Designing a nanobody against a DUF1659 protein from Savagea

The surface this nanobody covers is a largely hydrophobic helix face, a neighbouring strand and a polar loop on the target, a DUF1659 domain-containing protein from Savagea. Every structure here, and every gain, loss or tie, is calculated rather than measured.

Target sequence: MMQFHFKRQTLKCTYENGLNDEGKEVFRSKTYANVNPEADAKSLRQVANALFSLSERALFQVETSQTSEIY

Starting nanobody: QVQLQESGGGLVQAGGSLRLSCAASERISSFFLMGWFRQGPGKEREFAAAILTIIGKTYYADSVKGRFTISRDNDKNTVYLQMNSLKPDDTAVYYCAATTRVSRRAIRSPNEYSYWGQGTQVTVSS

Structure prediction before any mutation:
Amino acid sequence: MMQFHFKRQTLKCTYENGLNDEGKEVFRSKTYANVNPEADAKSLRQVANALFSLSERALFQVETSQTSEIY
Amino acid sequence: QVQLQESGGGLVQAGGSLRLSCAASERISSFFLMGWFRQGPGKEREFAAAILTIIGKTYYADSVKGRFTISRDNDKNTVYLQMNSLKPDDTAVYYCAATTRVSRRAIRSPNEYSYWGQGTQVTVSS
Repeated sequence: MMQFHFKRQTLKCTYENGLNDEGKEVFRSKTYANVNPEADAKSLRQVANALFSLSERALFQVETSQTSEIY
Repeated sequence: QVQLQESGGGLVQAGGSLRLSCAASERISSFFLMGWFRQGPGKEREFAAAILTIIGKTYYADSVKGRFTISRDNDKNTVYLQMNSLKPDDTAVYYCAATTRVSRRAIRSPNEYSYWGQGTQVTVSS
């Protein structure tokens, strides 16, 4: 029976990064490697919110990505 | 009931190294933060290092940056403090602490940590 075998998980936080020369909003991302795969969506969101709670840069989007090998 | 157990303390000469361990009674992913605080003779308990247990991001007091390294092992439910280039001023009781409170203030503030170990003595001789 073929199965998914966990390899890694990342957490990508996209945030506002000021205005460009035209006055339009610029976004940037920070990616955290080595995310504990036991973490659920609530925990991941809470961590992301805490990381940006003191920042002047507003958190825009939170994504997670898991990579698995199939065999 | 959450329990934290420190080990690895002892007597070491200045310039030497020690590795502290803190074993948790449950999965460390259930905490927001785990960290190390220390209390030297006649001093207040002070922050040394912390790790966000889910993503592995680390924080250090200025006095230990570059010399101390905090790390985690998710499978062993353990957080480590590798202490290198030890100085007599590093002499203290080192406490492991953890919290489930999701707060930026919690990182460096002992009042925000809910669970504490009994402490392990580190003594650095000249």

Numbering runs sequentially along each chain, without an antibody scheme. At the outset, binder F32, I54, I55, V102 and R104 cover the helix around target V47 and A50, with I55 also reaching target Y32 on the strand. Binder R27, S29, R72, N74 and the backbone of I54 make polar contacts along the loop from target N34 to E38. Each variant adds mutations to the best design so far, called the parent sequence.

Variant 1. What happens with S29R in CDR1 plus L52G and I55L in CDR2? Result: predicted affinity falls sharply, and the parent sequence stays. In the parent, S29 hydrogen-bonds to target E38, L52 grazes target L51, and I55 rests against target Y32, V47 and L51. The variant cannot be placed reliably, so its contacts are unknown and no single mutation can be blamed.

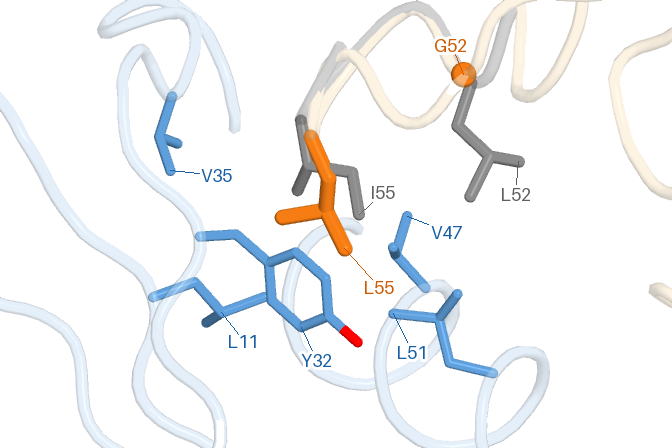
I55L and L52G overlaid on the parent's pose near target Y32, V47 and L51, with old side chains gray, new ones orange and target residues blue. Throughout, dashed lines are the polar contacts of just the one model drawn; a bond that most other predictions lack is treated as absent in the text.

Variant 2. How does V102Y in CDR3 fare? Result: it brings a large predicted gain and becomes the parent sequence. Valine touches only target Q46, whereas tyrosine reaches both Q46 and V47. The broad aromatic ring probably covers more of the helix face, and because this mutation comes alone, the credit belongs to it.

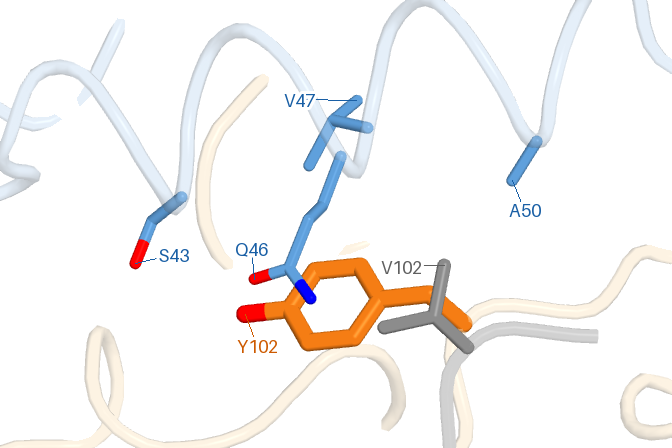
V102Y beside target S43, Q46, V47 and A50.

Variant 3. What comes of combining L33S in CDR1, I54A in CDR2 and R104M in CDR3? Result: the variant is superior by the score, and all three mutations carry forward. A54 gives up isoleucine's contacts with target A39, S43 and V47 but keeps the backbone hydrogen bond to target N36. M104 loses arginine's hydrogen bond to the backbone of target L51 while still lying against A50 and L51, a nonpolar patch that may suit methionine. Position 33 has no lasting contact either way, and binder S29 newly touches target A39. The individual contributions cannot be separated.

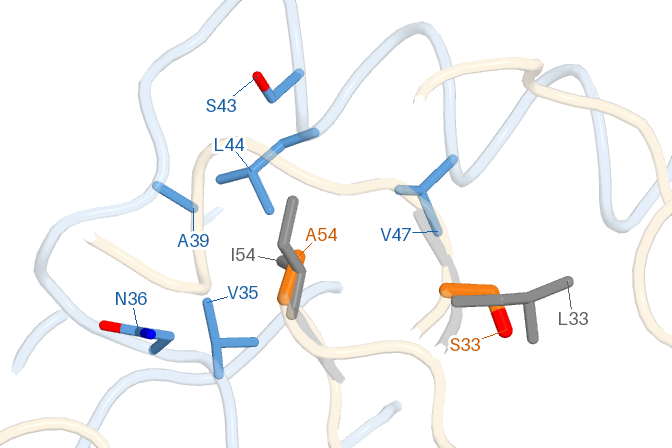
I54A and L33S, with target N36, A39, S43 and V47.

Variant 4. Does S29A alter the prediction? Result: predicted affinity is about level, so the parent sequence is retained. Serine sits against target E38 and A39, and alanine keeps both while adding N36. The serine hydroxyl appears dispensable in this setting.

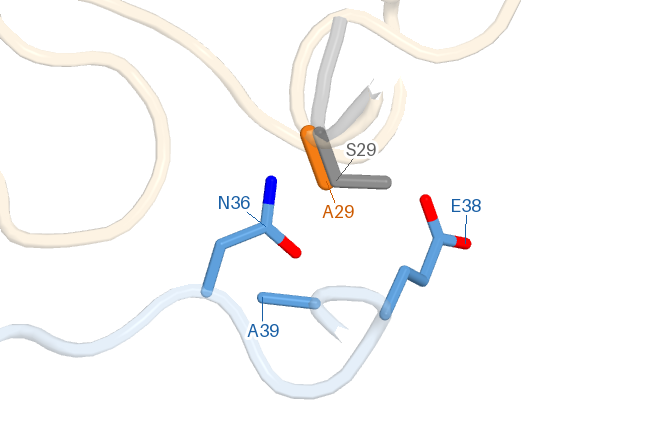
S29A next to target N36, E38 and A39.

Variant 5. How do I55D, K57T and M104L perform together? Result: the variant is far less likely to bind, by the model, and is dropped. No dependable pose emerges. K57T removes a positive charge near target K30, and M104L stays nonpolar at a site facing target A50 and L51. I55D is the likeliest culprit, since it puts a carboxylate where isoleucine meets target Y32 and V47, and burying a charge is costly.

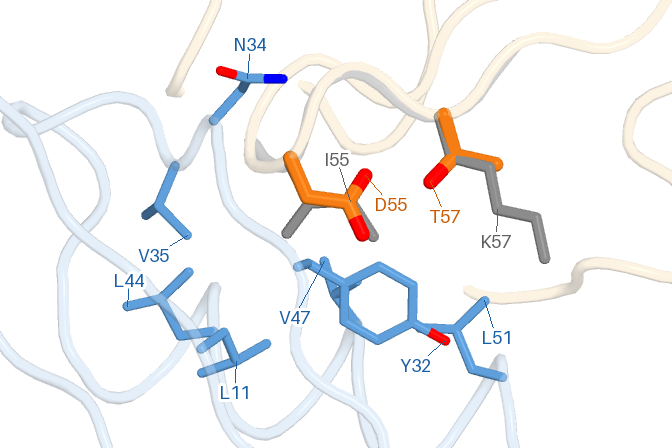
I55D and K57T superimposed on the parent's pose, near target Y32, V47 and L51.

Variant 6. What about A54G and G56S in CDR2, with Y102L? Result: a large predicted loss leaves the parent sequence in place. G54 keeps the backbone bond to target N36, and S56 adds a hydrogen bond to the backbone of target N34, which glycine only brushed. L102, however, touches target Q46 without reaching V47. Several neighbouring contacts also shift. Losing the ring and loosening CDR2 with glycine may outweigh the added bond.

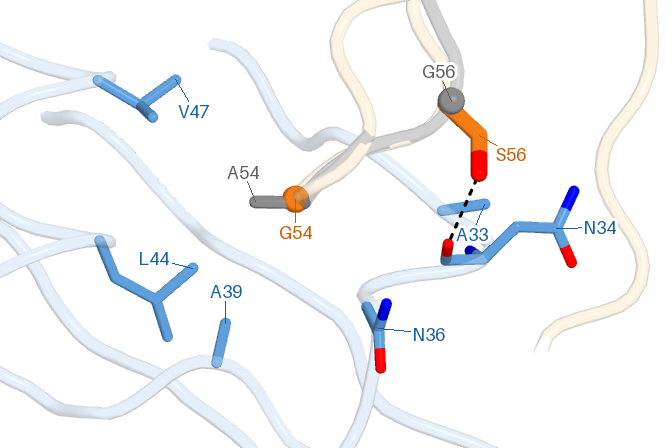
A54G and G56S near target N34, N36 and A39.

Variant 7. What if A54I, Y102V and M104R restore three starting residues? Result: the variant is far inferior by the score and is set aside. I54 regains target A39, and R104 bonds to the backbone of target L51 again but leaves A50. V102 loses target V47, while binder S29 trades its packing for a hydrogen bond to target E38. The outcome fits the value of tyrosine seen in variant 2.

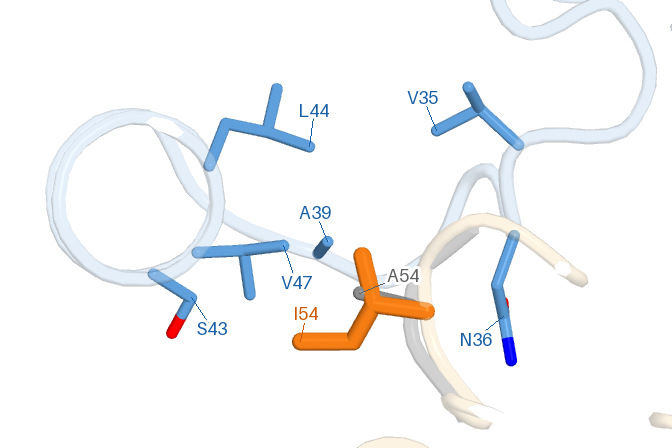
A54I among target N36, A39, S43 and V47.

Variant 8. Where do R27K, F32R and Y102S lead? Result: predicted affinity falls steeply, and none is kept. The model finds no convincing arrangement. In the parent, R27 forms a salt bridge with target E38, F32 covers target V47 and A50, and Y102 covers target Q46 and V47. Replacing both rings with polar side chains plausibly strips the helix of its hydrophobic partners.

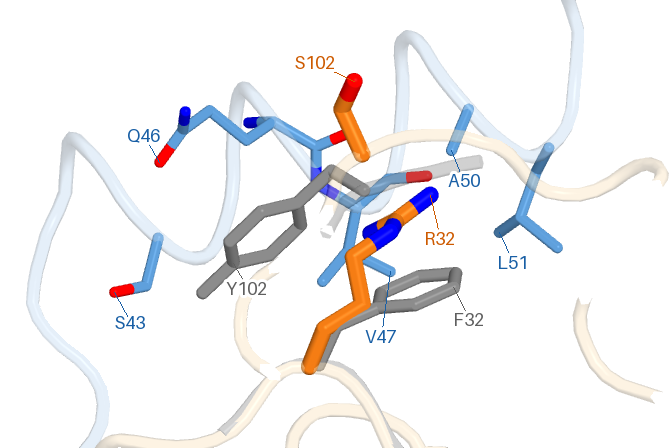
F32R and Y102S mapped onto the parent's pose by target Q46, V47 and A50.

Variant 9. How does the set F32L, L52R and K57V compare? Result: it is a large predicted loss, so the parent sequence stands. The pose is too uncertain to read. Leucine offers less surface than F32 to target V47 and A50, and arginine at 52 brings bulk and charge near target L51. Either could outweigh any benefit of removing the K57 charge near target K30.

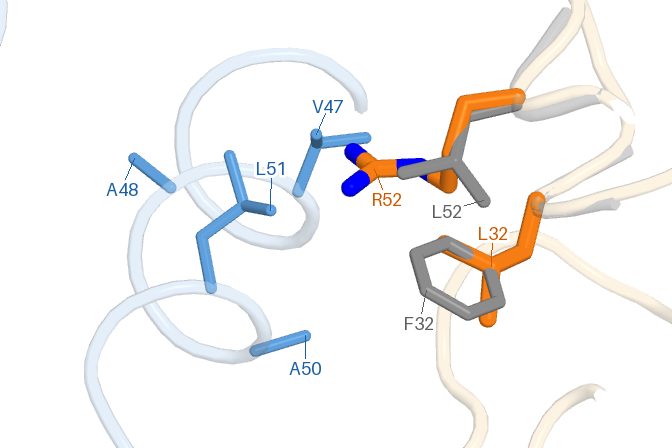
L52R and F32L laid over the parent's pose near target V47, A50 and L51.

Variant 10. What follows from R27N, S29D and F32P, all in CDR1? Result: the model rates binding much less likely, and the variant is discarded. No trustworthy complex is produced. R27N removes the charge that pairs with target E38, and S29D puts a like charge beside that glutamate. F32P takes the aromatic ring off target V47 and A50 and may also distort the loop.

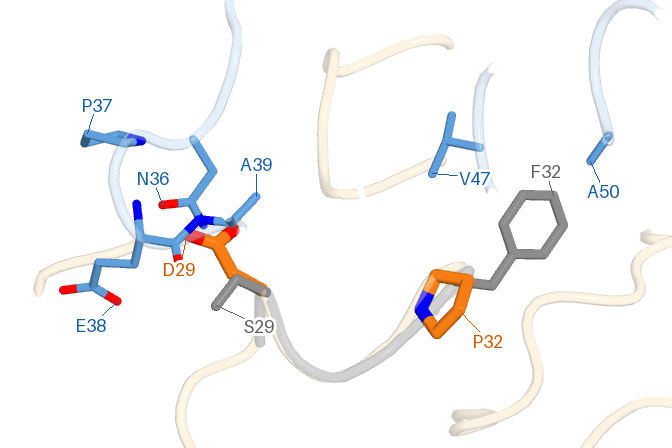
S29D and F32P placed on the parent's pose, with target E38, A39, V47 and A50.

Variant 11. What is the effect of F32V, I55V and Y102T? Result: by the score the variant is greatly inferior, and the parent sequence continues. Its placement is unresolved. All three original side chains touch target V47, and each replacement is smaller, so together they probably leave too little surface against the helix.

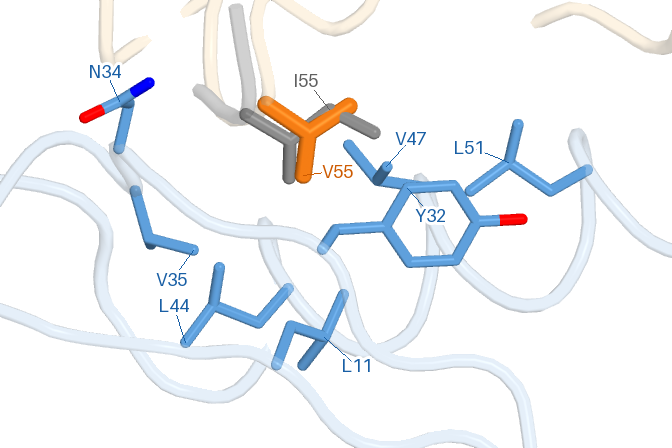
I55V with target Y32, V47 and L51.

Variant 12. How do R27K, K57L and R105L work together? Result: predicted affinity rises, making this the new parent sequence. L57 replaces a lysine close to target K30, removing a likely repulsion, and settles against target Y32. L105 packs against target L54, which arginine hardly reached. K27 still touches target E38, though without the salt bridge. Elsewhere, binder S29 bonds to the backbone of target E38, and M104 loses target A50. The two leucines offer a plausible explanation, but neither is tested alone.

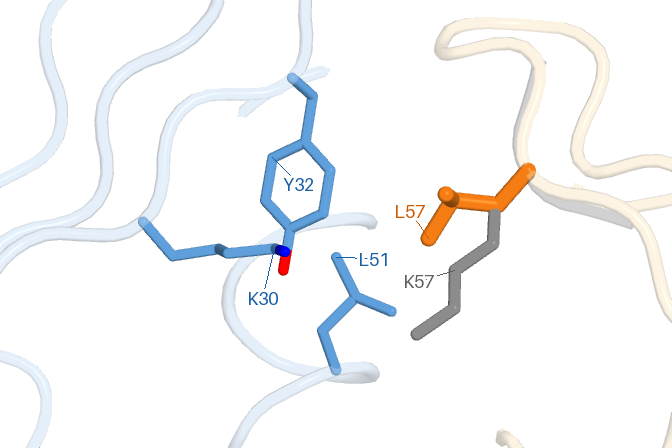
K57L beside target K30, Y32 and L51.

Variant 13. What do S29R, Y102V and L105E produce? Result: there is a predicted loss, and the variant is not adopted. R29 touches target E38 but loses the bond to its backbone and the contact with A39. V102 no longer reaches target V47. E105 still meets target L54, although a charged side chain is probably a poorer partner for leucine. Binder M104 regains target A50.

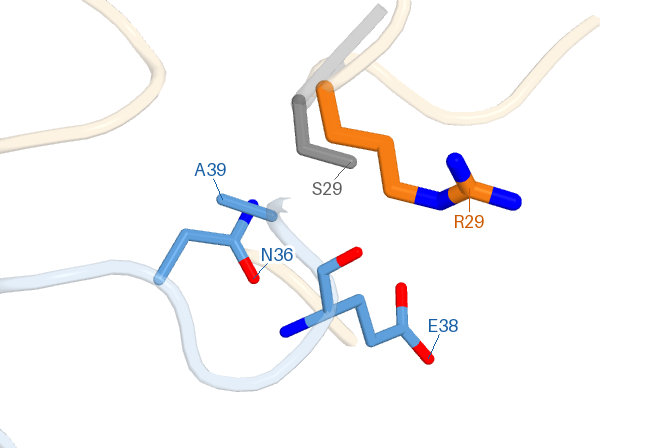
S29R near target N36, E38 and A39.

Variant 14. How does the design respond to I28M, I55K and S103G? Result: it is much less likely to bind, by the model, and the parent sequence remains. No reliable binding geometry is found. I28 and S103 only skim target N36 and A50, respectively, whereas I55 lies against target Y32 and V47. As with aspartate in variant 5, a charge at 55 is the main suspect.

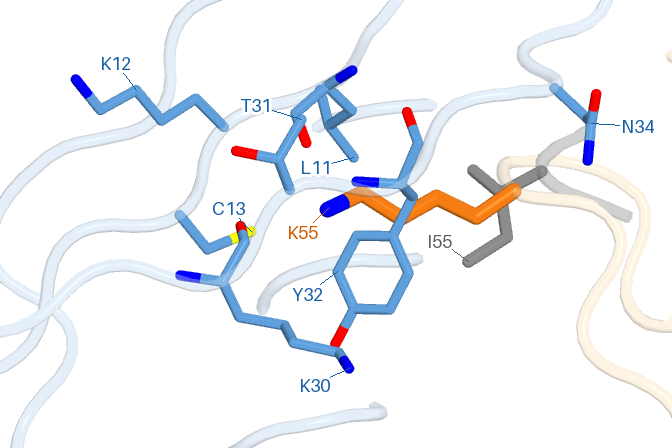
I55K overlaid on the parent's pose near target L11, K30 and Y32.

Variant 15. What does S29N do alone? Result: it is inferior by the score and is not kept. Asparagine preserves serine's contacts with target E38 and A39, including the hydrogen bond to the E38 backbone, and adds target N36. These contacts do not explain the loss. Since alanine was neutral in an earlier parent, the position may simply prefer a small residue.

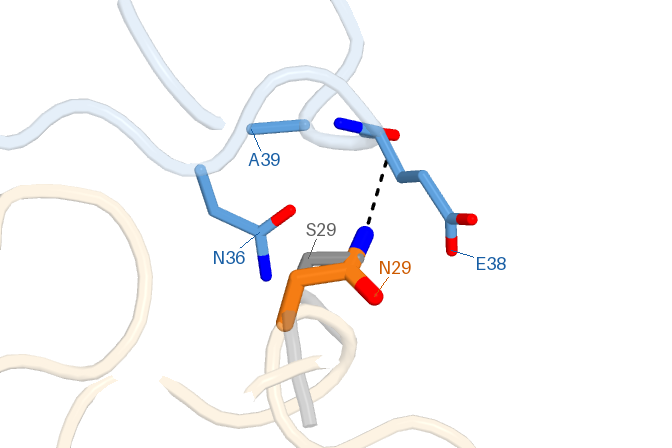
S29N alongside target N36, E38 and A39.

Variant 16. What is the outcome of I55V, Y102K and M104K? Result: predicted affinity drops a long way, leaving the parent sequence unchanged. V55 keeps target V47 but loses Y32, K102 keeps target Q46 but loses V47, and K104 only grazes target L51 and A50. Binder S29 also loses its hydrogen bond. Thinner packing and two charges beside a nonpolar helix face probably act together.

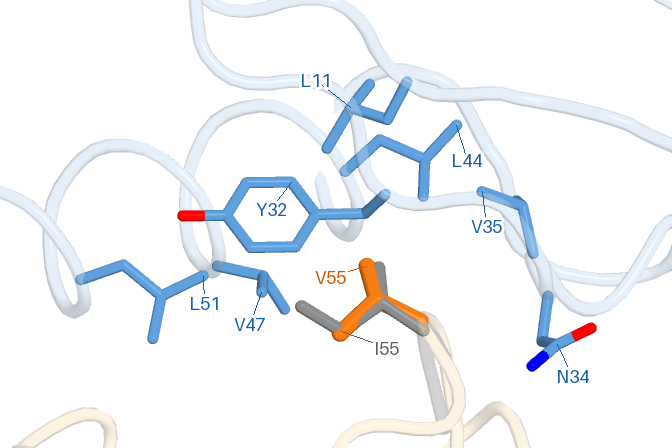
I55V amid target Y32, V47 and L51.

Variant 17. How do S29R, I55V and L105F fare? Result: the predicted loss is large, and the variant goes no further. R29 retains serine's contacts with target E38 and A39, F105 stays against target L54, and binder L57 gains target L51. The one contact lost is between position 55 and target Y32. That points to valine being too short, though the added bulk at 29 and 105 could contribute.

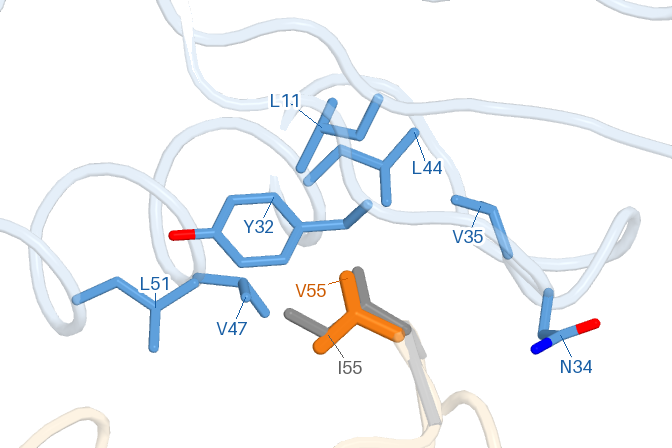
I55V in the vicinity of target L11, Y32 and V47.

Variant 18. What about Y102V, S103T and S114D, all in CDR3? Result: the variant is less likely to bind, by the model, so the parent sequence holds. V102 again misses target V47. T103 loses serine's faint touch on target A50, and position 114 makes no sustained contact before or after. Binder M104 regains target A50, but S29 loses its hydrogen bond and its contact with target A39. The missing tyrosine is the explanation most consistent with earlier variants.

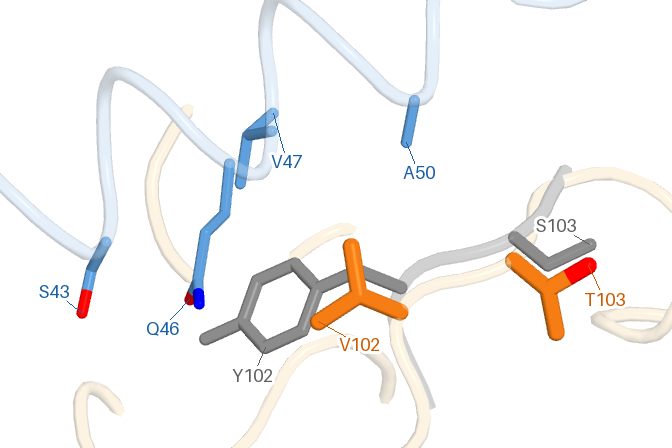
Y102V and S103T by target Q46, V47 and A50.

Variant 19. What does L52Y in CDR2 do? Result: predicted affinity falls heavily, and the mutation is rejected. Tyrosine rests against target L51, which leucine scarcely touched, and binder M104 regains target A50. The contacts do not account for the outcome. The ring may crowd the nanobody's own loops.

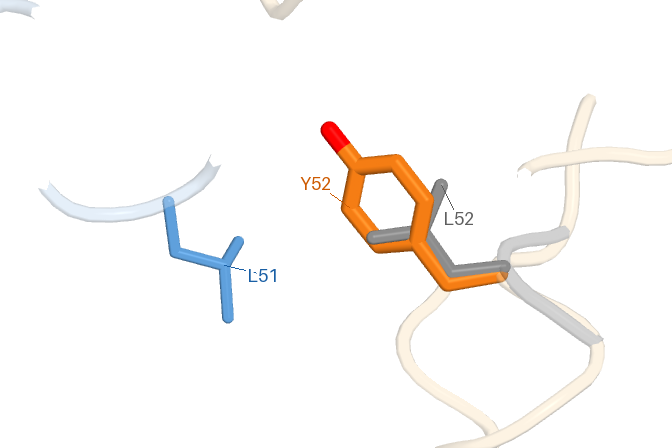
L52Y next to target L51.

The best design comes from variant 12 and carries R27K, L33S, I54A, K57L, V102Y, R104M and R105L. It is far superior to the start by the score, and its interface is predicted with confidence.

Final nanobody: QVQLQESGGGLVQAGGSLRLSCAASEKISSFFSMGWFRQGPGKEREFAAAILTAIGLTYYADSVKGRFTISRDNDKNTVYLQMNSLKPDDTAVYYCAATTRYSMLAIRSPNEYSYWGQGTQVTVSS

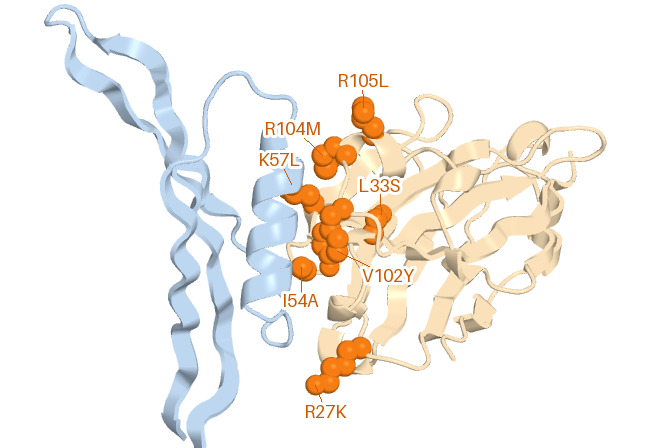
The final complex, with the target pale blue, the binder pale orange and side chains that differ from the start as orange spheres.

For this target, the predictions favor hydrophobic coverage centred on its V47. Tyrosine at binder position 102, spanning target Q46 and V47, has the clearest support. Binder F32 covers target V47 and A50, and binder I55 bridges target V47 and Y32. Every variant replacing F32 or I55 is a large predicted loss, although each includes other mutations. Around this core, the favored design uses nonpolar L57, M104 and L105 against target Y32, L51 and L54, respectively.

Along the target's polar loop, the preferred binder keeps a backbone hydrogen bond from A54 to target N36, and framework bonds from R72 and N74 to target N34 and N36. Near target E38 it has a lysine at 27 and a small residue at 29. The predictions argue against charged or smaller side chains at 32, 55 and 102, larger ones at 29, and tyrosine at 52, where an added contact comes with weaker predicted binding.